# Editing a helical minibinder against an SH3 domain

The target is an SH3 domain-containing protein from a bony vertebrate, and the sequence here may be just one domain of it.

Target sequence: MTNLSSVEQIEAIAKFDYVGRSPRELSFKKGASLLLYHRASEDWWEGRHNGVDGLIPHQYIVVQDLSGTAHI

Starting 93-residue minibinder: PSPYSKAEVRRLKAAIRRRGRQLARRAIRRVEKLGKKATVASVNKIFSEAIDALGEQFDDEMSADPEVQAEAQDVPHELMRLMSEHREAVRAQ

Co-folded model of the target and the binder:
């Protein structure tokens, strides 16, 4: 069984509200489920929320892994 | 609609700024105490804890009021800048 989610579909939960500061950034509420495609930089992910693609700030989320590891 | 008066929003914004400065000073002192033992990972951990502390302290208020939310977002943005600067300083060592 291949690990399909580790390459293109990493899940995350928002730990705080965020309002995008540019058109490329996503906005979300604390507790929102987010989908992460890849790490764009040390501080940003490319991902998806509510059908919209955009940038997600790493510091505002807890990355979920199929292995159960979470970053706190 | 916000449950806070204009005076309450002003006080919350000031409290967020004060706490942000306190957390920044503490984070900088922690990195300085590590000296040459500082790593990118330890810098990230120290500043992430500061960002988390601010968000957890004002979580309910920022959800309730958009001006408070904007302030609670601006202050962590400065902490993120400091984190990046300290990461770069560690890499240059």
């Amino acid at each position: 069984m291949t690990n399909l989610s580790s390459v293109e579909q990493i899940e995350a939960i928002a730990k705080f509200d965020y309002v995008g500061r540019s058109p490329r950034e996503l906005s979300f509420k604390k507790g929102a489920s987010l989908l992460l495609y890849h790490r764009a930089s040390e501080d940003w992910w490319e991902g998806r929320h509510n059908g919209v693609d955009g940038l997600i700030p790493h510091q505002y989320i807890v990355v979920q892994d199929l292995s159960g590891t979470a970053h706190i | 609609p916000s449950p806070y008066s204009k005076a309450e929003v002003r006080r919350l914004k000031a409290a967020i700024r004060r706490r942000g400065r306190q957390l920044a000073r503490r984070a900088i002192r922690r990195v300085e105490k590590l000296g040459k033992k500082a790593t990118v990972a330890s810098v990230n951990k120290i500043f992430s804890e500061a960002i988390d502390a601010l968000g957890e302290q004002f979580d309910d208020e920022m959800s309730a009021d958009p001006e408070v939310q904007a302030e609670a977002q601006d202050v962590p943005h400065e902490l993120m800048r400091l984190m990046s600067e300290h990461r770069e300083a560690v890499r240059a060592q």

The target's site is built mostly from loops. It combines aromatic residues (Phe16, Tyr18, Trp44, Tyr60) with basic ones (Lys15, Arg21, Lys30), acidic ones (Asp17, Glu42, Asp43), Val19 and Gln59. The binder meets it with helices 2 and 3.

All structures and changes in binding come from computer prediction, and none was measured experimentally. Each design makes its edits to the parent, meaning the best binder so far.

## The two helices facing the target

What follows from Q73R with E88Q? Binder Gln73 rests against target Tyr18 and Val19 and hydrogen-bonds to the latter's backbone, while binder Glu88 sits near the like-charged target Glu42. Predicted binding is reduced. The binder cannot be placed reliably, so neither edit can be singled out.

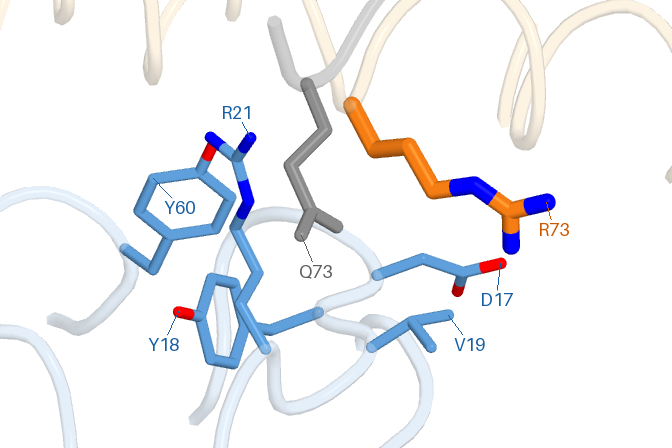
Q73R, with the old side chain gray, the new one orange, and target Asp17, Tyr18, Val19, Arg21 and Tyr60 blue. Only one of the repeated predictions is pictured each time, with dashes for its possible hydrogen bonds; the text counts only contacts that most of the models share.

How do E56V and H77F fare together? Binder Glu56 lies against target Phe16, and binder His77 touches and hydrogen-bonds to target Arg21. The modelled interface improves, and this design becomes the parent. Val56 makes no lasting contact, but Phe77 nestles among target Tyr18, Arg21 and Trp44, its backbone hydrogen-bonding to Tyr60. A nonpolar ring probably suits this aromatic pocket, though either edit could contribute.

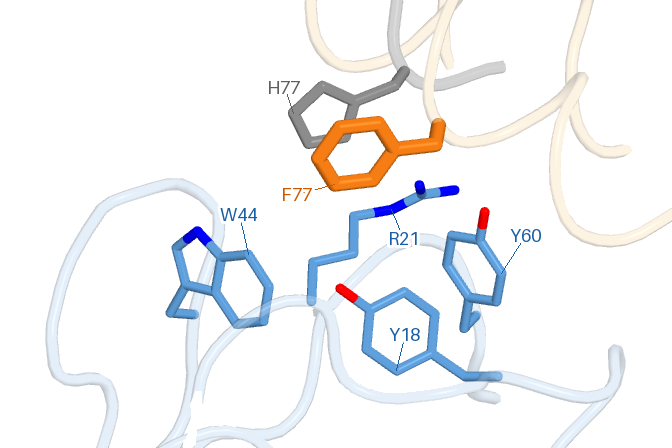
H77F with target Tyr18, Arg21, Trp44 and Tyr60.

What about M80Q with R87D? Binder Met80 touches target Asp43, Trp44, Pro57 and Gln59, and binder Arg87 forms salt bridges with target Glu42 and Asp43. The result is a large predicted loss, with no dependable placement. Aspartate may be repelled by the acidic pair, and glutamine may replace methionine's nonpolar packing poorly.

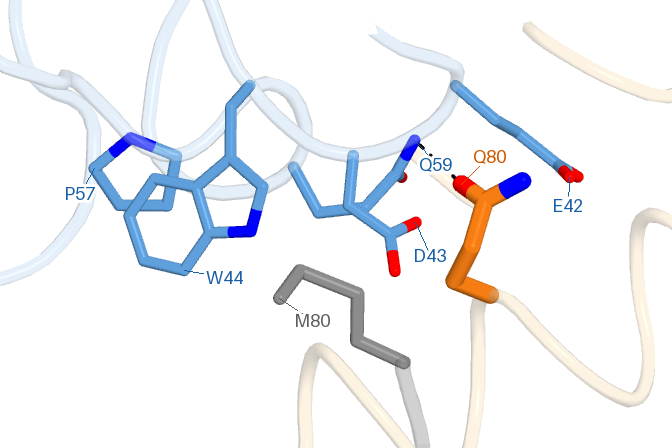
M80Q with target Glu42, Asp43, Trp44, Pro57 and Gln59.

Does V56N change anything, given that binder Val56 has no consistent target partner? Predicted binding is unchanged, and the parent stays. Asparagine finds no partner either, which may explain the tolerance, although binder Asp59 loses its salt bridge to target Lys30.

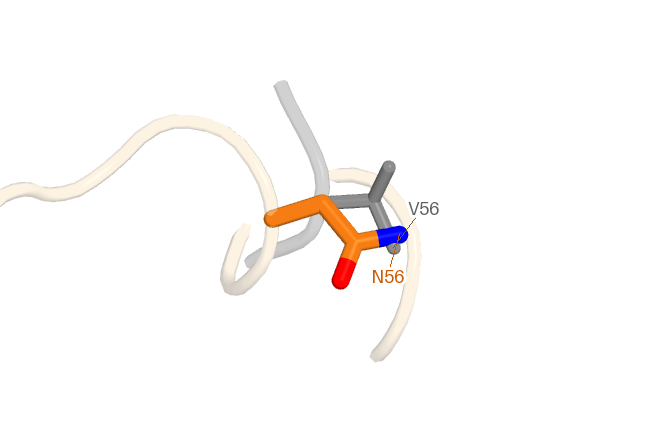
V56N, with no target residue near enough to draw.

## The aromatic patch and its borders

What happens with M62I and F77D? Binder Met62 leans on target Phe16, while binder Phe77 occupies the aromatic pocket. By the model, this design is far less likely to bind. Ile62 only grazes target Asp17, and Asp77 forms a salt bridge with target Arg21 and a hydrogen bond with Tyr60. These polar links apparently cannot repay the packing lost at the two positions.

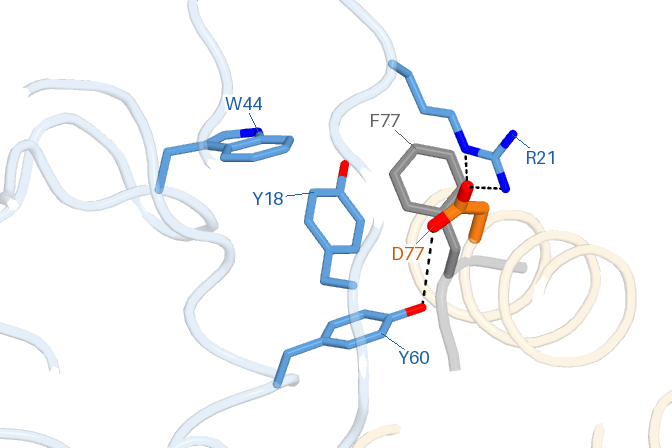
F77D with target Tyr18, Arg21, Trp44 and Tyr60.

Binder Asp74 makes a salt bridge with target Arg21, so what does D74E do? It is predicted to be deleterious. The bridge survives, while binder Gln73 loses contact with target Asp17. The longer side chain may disturb the local fit, but the contacts give no clear explanation.

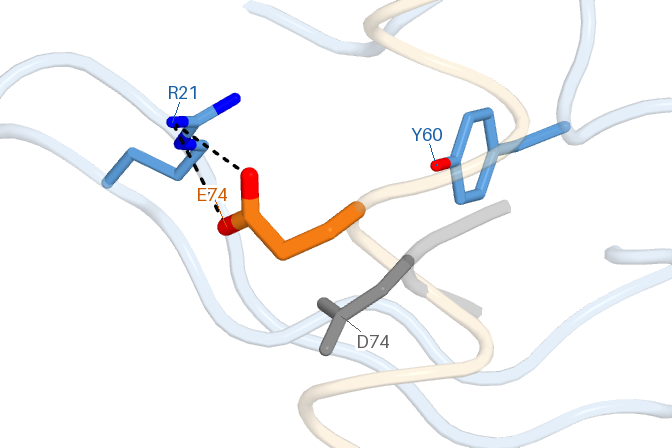
D74E with target Arg21 and Tyr60.

What is the effect of I51Q, where binder Ile51 sits against target Phe16 and Gln59? Predicted binding is greatly reduced, and the binder's position becomes uncertain. Since this edit stands alone, it suggests that this spot on helix 2 prefers a hydrophobic side chain to an amide.

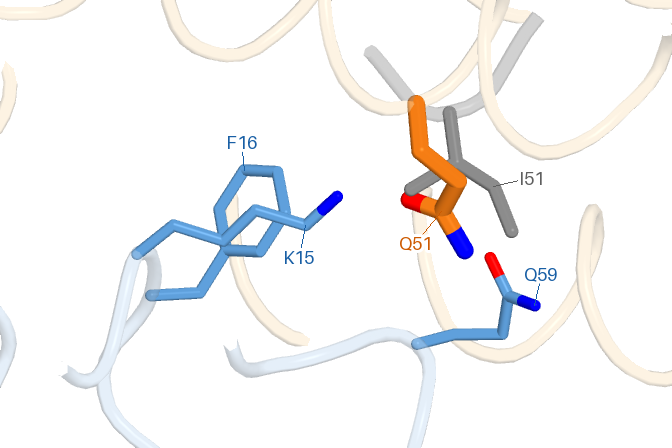
I51Q with target Lys15, Phe16 and Gln59.

How does the parent respond to F77N and R87K, which replace its ring in the pocket and its arginine at target Glu42 and Asp43? The modelled interface deteriorates. Asn77 hydrogen-bonds to target Tyr60 without the ring's packing, Lys87 bridges only to target Asp43, and binder Gln73 lets go of target Tyr18 and Val19. New contacts from binder Asn44 and Leu54 seem insufficient to compensate.

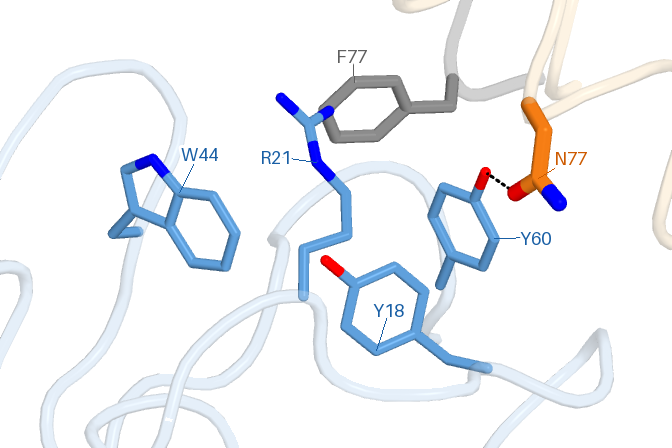
F77N with target Tyr18, Arg21, Trp44 and Tyr60.

What do M80L and R87V bring? Binder Met80 spans target Asp43, Trp44, Pro57 and Gln59, and binder Arg87 engages the acidic pair. The predicted loss is large, and no trustworthy arrangement emerges. Valine cannot form salt bridges, and branched leucine may fit less well than flexible methionine, but their effects cannot be separated.

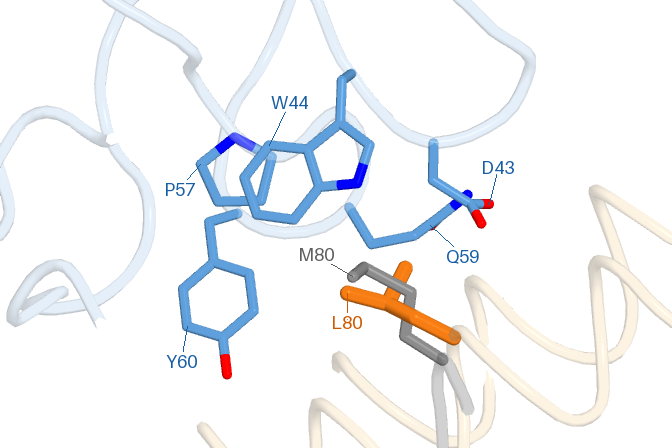
M80L with target Asp43, Trp44, Pro57, Gln59 and Tyr60.

What results from Q73A with P76M? Binder Gln73 touches target Asp17, Tyr18 and Val19, with hydrogen bonds to Val19 and Tyr60, while binder Pro76 meets target Phe16 and Tyr60. Predicted binding is greatly improved, and both edits pass into the new parent. Ala73 just brushes target Arg21 and Tyr60, and Met76 keeps proline's partners. Contacts elsewhere are both gained and lost, so they do not readily explain the result. Plausibly, replacing proline steadies helix 3, and methionine covers the rings better.

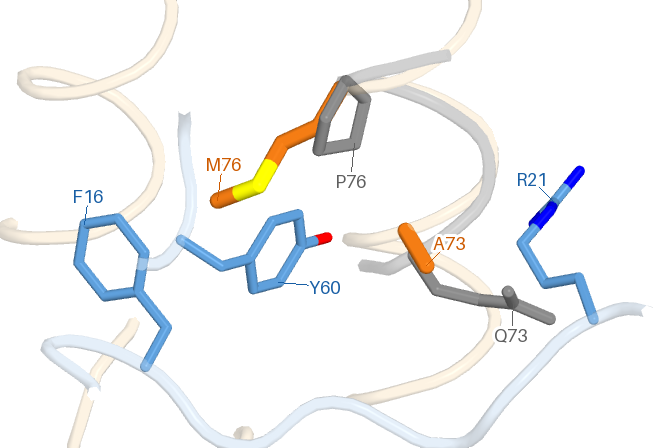
Q73A and P76M with target Phe16, Arg21 and Tyr60, the old binder overlaid on the new pose.

What does F77E do alone, when binder Phe77 lies against target Tyr18, Arg21 and Trp44? The model makes binding much less likely. Glu77 gains a salt bridge to target Arg21 but gives up the ring's packing. With position 77 isolated, the pocket appears to value nonpolar bulk above a matching charge.

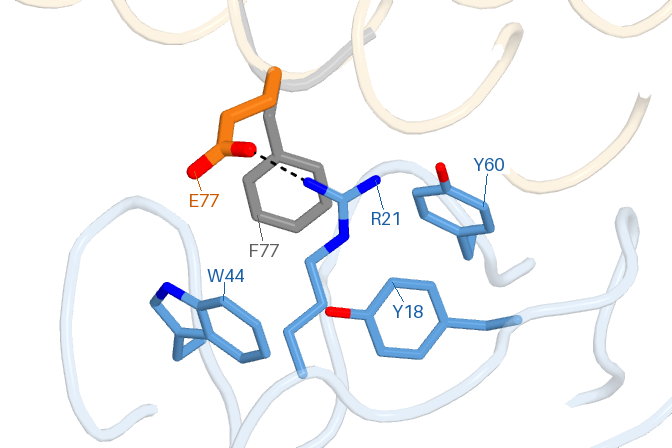
F77E with target Tyr18, Arg21, Trp44 and Tyr60.

How do the neutral amides of S48N and F77Q fare? Binder Ser48 hydrogen-bonds to target Gln59, and binder Phe77 fills the pocket. The modelled interface deteriorates sharply. Asn48 scarcely reaches target Gln59, and Gln77 only skims target Tyr18 and Arg21. Both the missing hydrogen bond and the missing ring may matter.

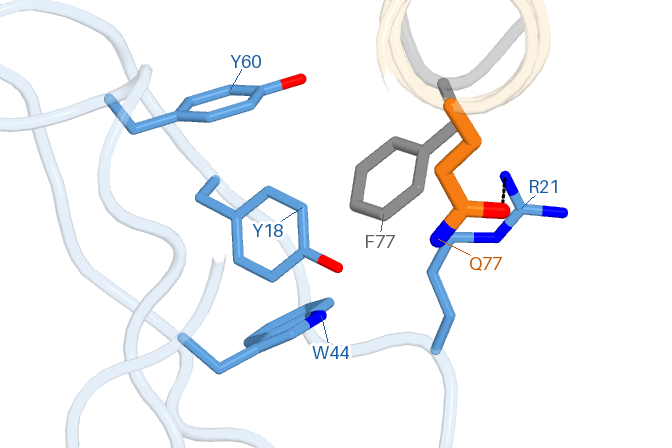
F77Q with target Tyr18, Arg21, Trp44 and Tyr60.

## The loops around the rim

What comes of V56R with S63N? Binder Val56 and Ser63 lightly touch target Phe16 and Asp17, respectively. There is a predicted loss. The replacements make the same faint contacts, which leaves the outcome unexplained.

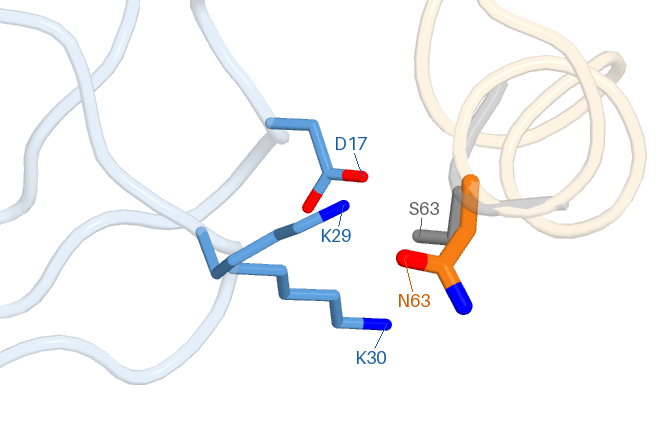
S63N with target Asp17, Lys29 and Lys30.

What if G55W accompanies D74E? Binder Gly55 hardly meets target Phe16, and binder Asp74 pairs with target Arg21. The combination is predicted to be strongly deleterious. Trp55 presses against target Lys15 and Phe16, and the binder shifts. Glu74 has no steady partner, and binder Phe77 loses target Tyr18. The bulky indole may lever the helices out of position, although D74E was already unfavorable alone.

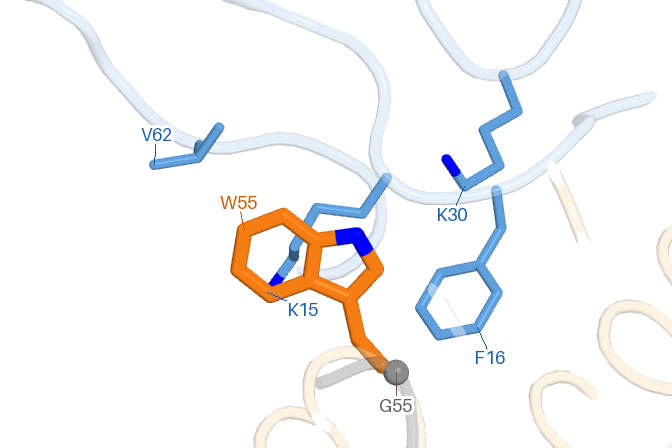
G55W with target Lys15, Phe16, Lys30 and Val62, the old binder overlaid on the new pose.

Binder Gln69 lies against target Asp17 and Val19, so how does Q69L fare? It brings a predicted gain and is carried into the parent. Leu69 keeps only the contact with target Asp17, and binder Met80 loses target Asp43. The contacts do not account for the gain, though leucine's strong helix preference may help.

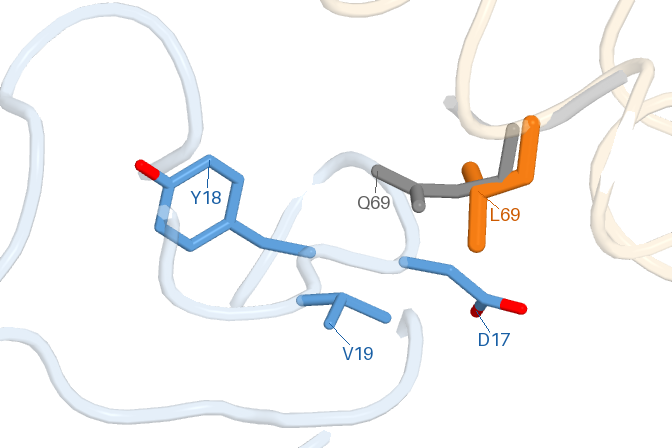
Q69L with target Asp17, Tyr18 and Val19.

What does D59A do, given binder Asp59's packing and salt bridge with target Lys30? It is predicted to be neutral, and the parent keeps aspartate. Ala59 makes only glancing contact with that lysine, while binder Ser63 gains a hydrogen bond to target Asp17. The bridge may be worth little, or the new bond may offset its loss.

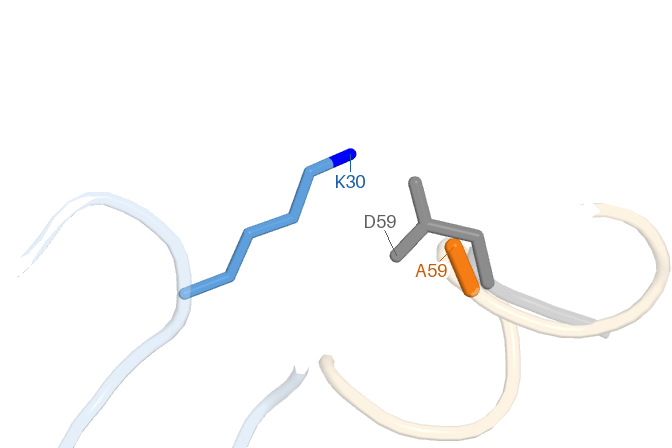
D59A with target Lys30.

Where do S48A and R87M lead? Binder Ser48 hydrogen-bonds to target Gln59, and binder Arg87 bridges target Glu42 and Asp43. Predicted binding falls steeply, and the model cannot settle on a placement. Neither new side chain can make those polar interactions, so either loss could be responsible.

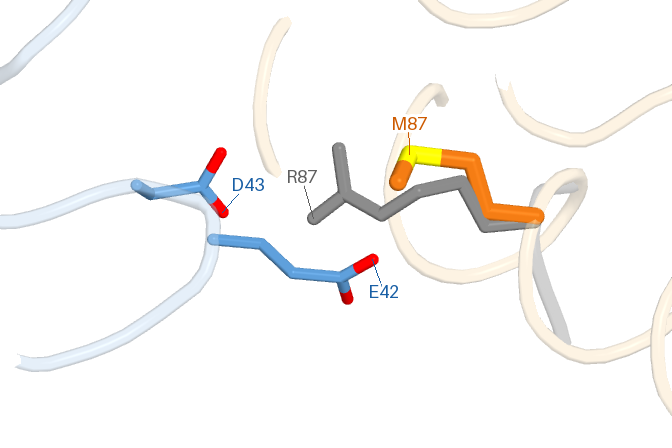
R87M with target Glu42 and Asp43, the variant overlaid on the parent's pose.

And what of D52Y with L69H? Binder Asp52 forms a salt bridge with target Lys15, and binder Leu69 rests on target Asp17. This design is far less likely to bind, by the model. Tyr52 touches target Lys15 without pairing charges, while His69 contacts target Asp17 and Val19 and hydrogen-bonds to the former's backbone. Losing the salt bridge, the leucine or both may outweigh these additions.

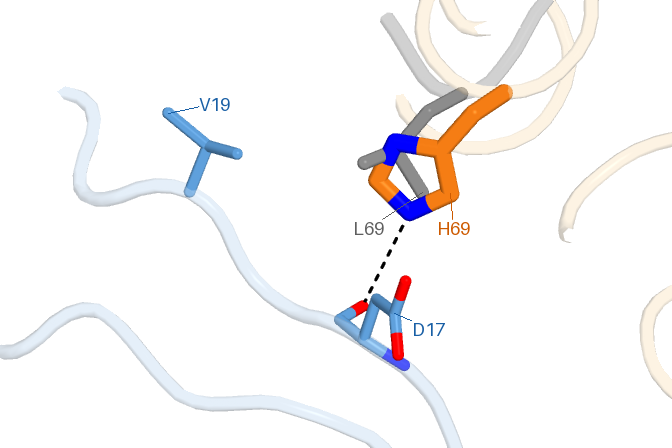
L69H with target Asp17 and Val19.

## The whole interface

The best design overall carries E56V, Q69L, Q73A, P76M and H77F. Its predicted binding is greatly improved over the start, and its interface is modelled with confidence.

Final sequence: PSPYSKAEVRRLKAAIRRRGRQLARRAIRRVEKLGKKATVASVNKIFSEAIDALGVQFDDEMSADPEVLAEAADVMFELMRLMSEHREAVRAQ

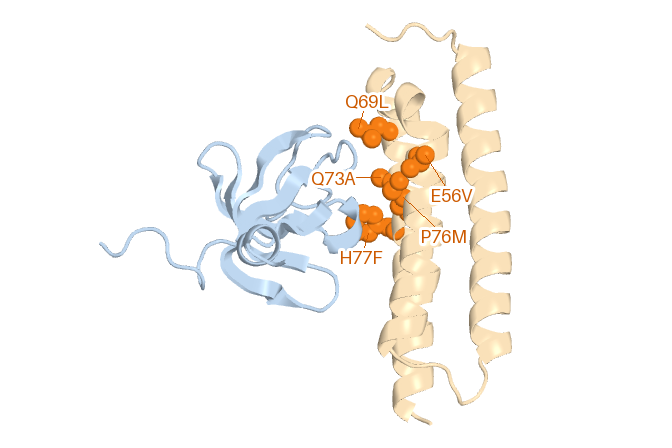
The final complex, with the target pale blue, the binder pale orange and side chains that differ from the start as orange spheres.

The predictions favor a hydrophobic center on the binder. The clearest cases are Phe77, among target Tyr18, Arg21, Trp44 and Tyr60, and Ile51, against target Gln59: a lone polar edit at either brings a large predicted loss. Leucine is favored at binder position 69, beside target Asp17. Binder Met76, over target Phe16 and Tyr60, is favored together with a small Ala73. Binder Met62 and Met80 add nonpolar packing, though they were changed only alongside other edits.

Around this center, the predictions favor keeping binder Asp74 at target Arg21. Paired edits suggest, less firmly, keeping an acidic Asp52 at target Lys15, a small hydrogen-bonding Ser48 at target Gln59, and a basic Arg87 at target Glu42 and Asp43. The binder tolerates asparagine at 56 and alanine at 59.

By the model, the things to avoid are acids or amides in the aromatic pocket, a longer acid at binder position 74, and probably great bulk at 55 or loss of the arginine at 87.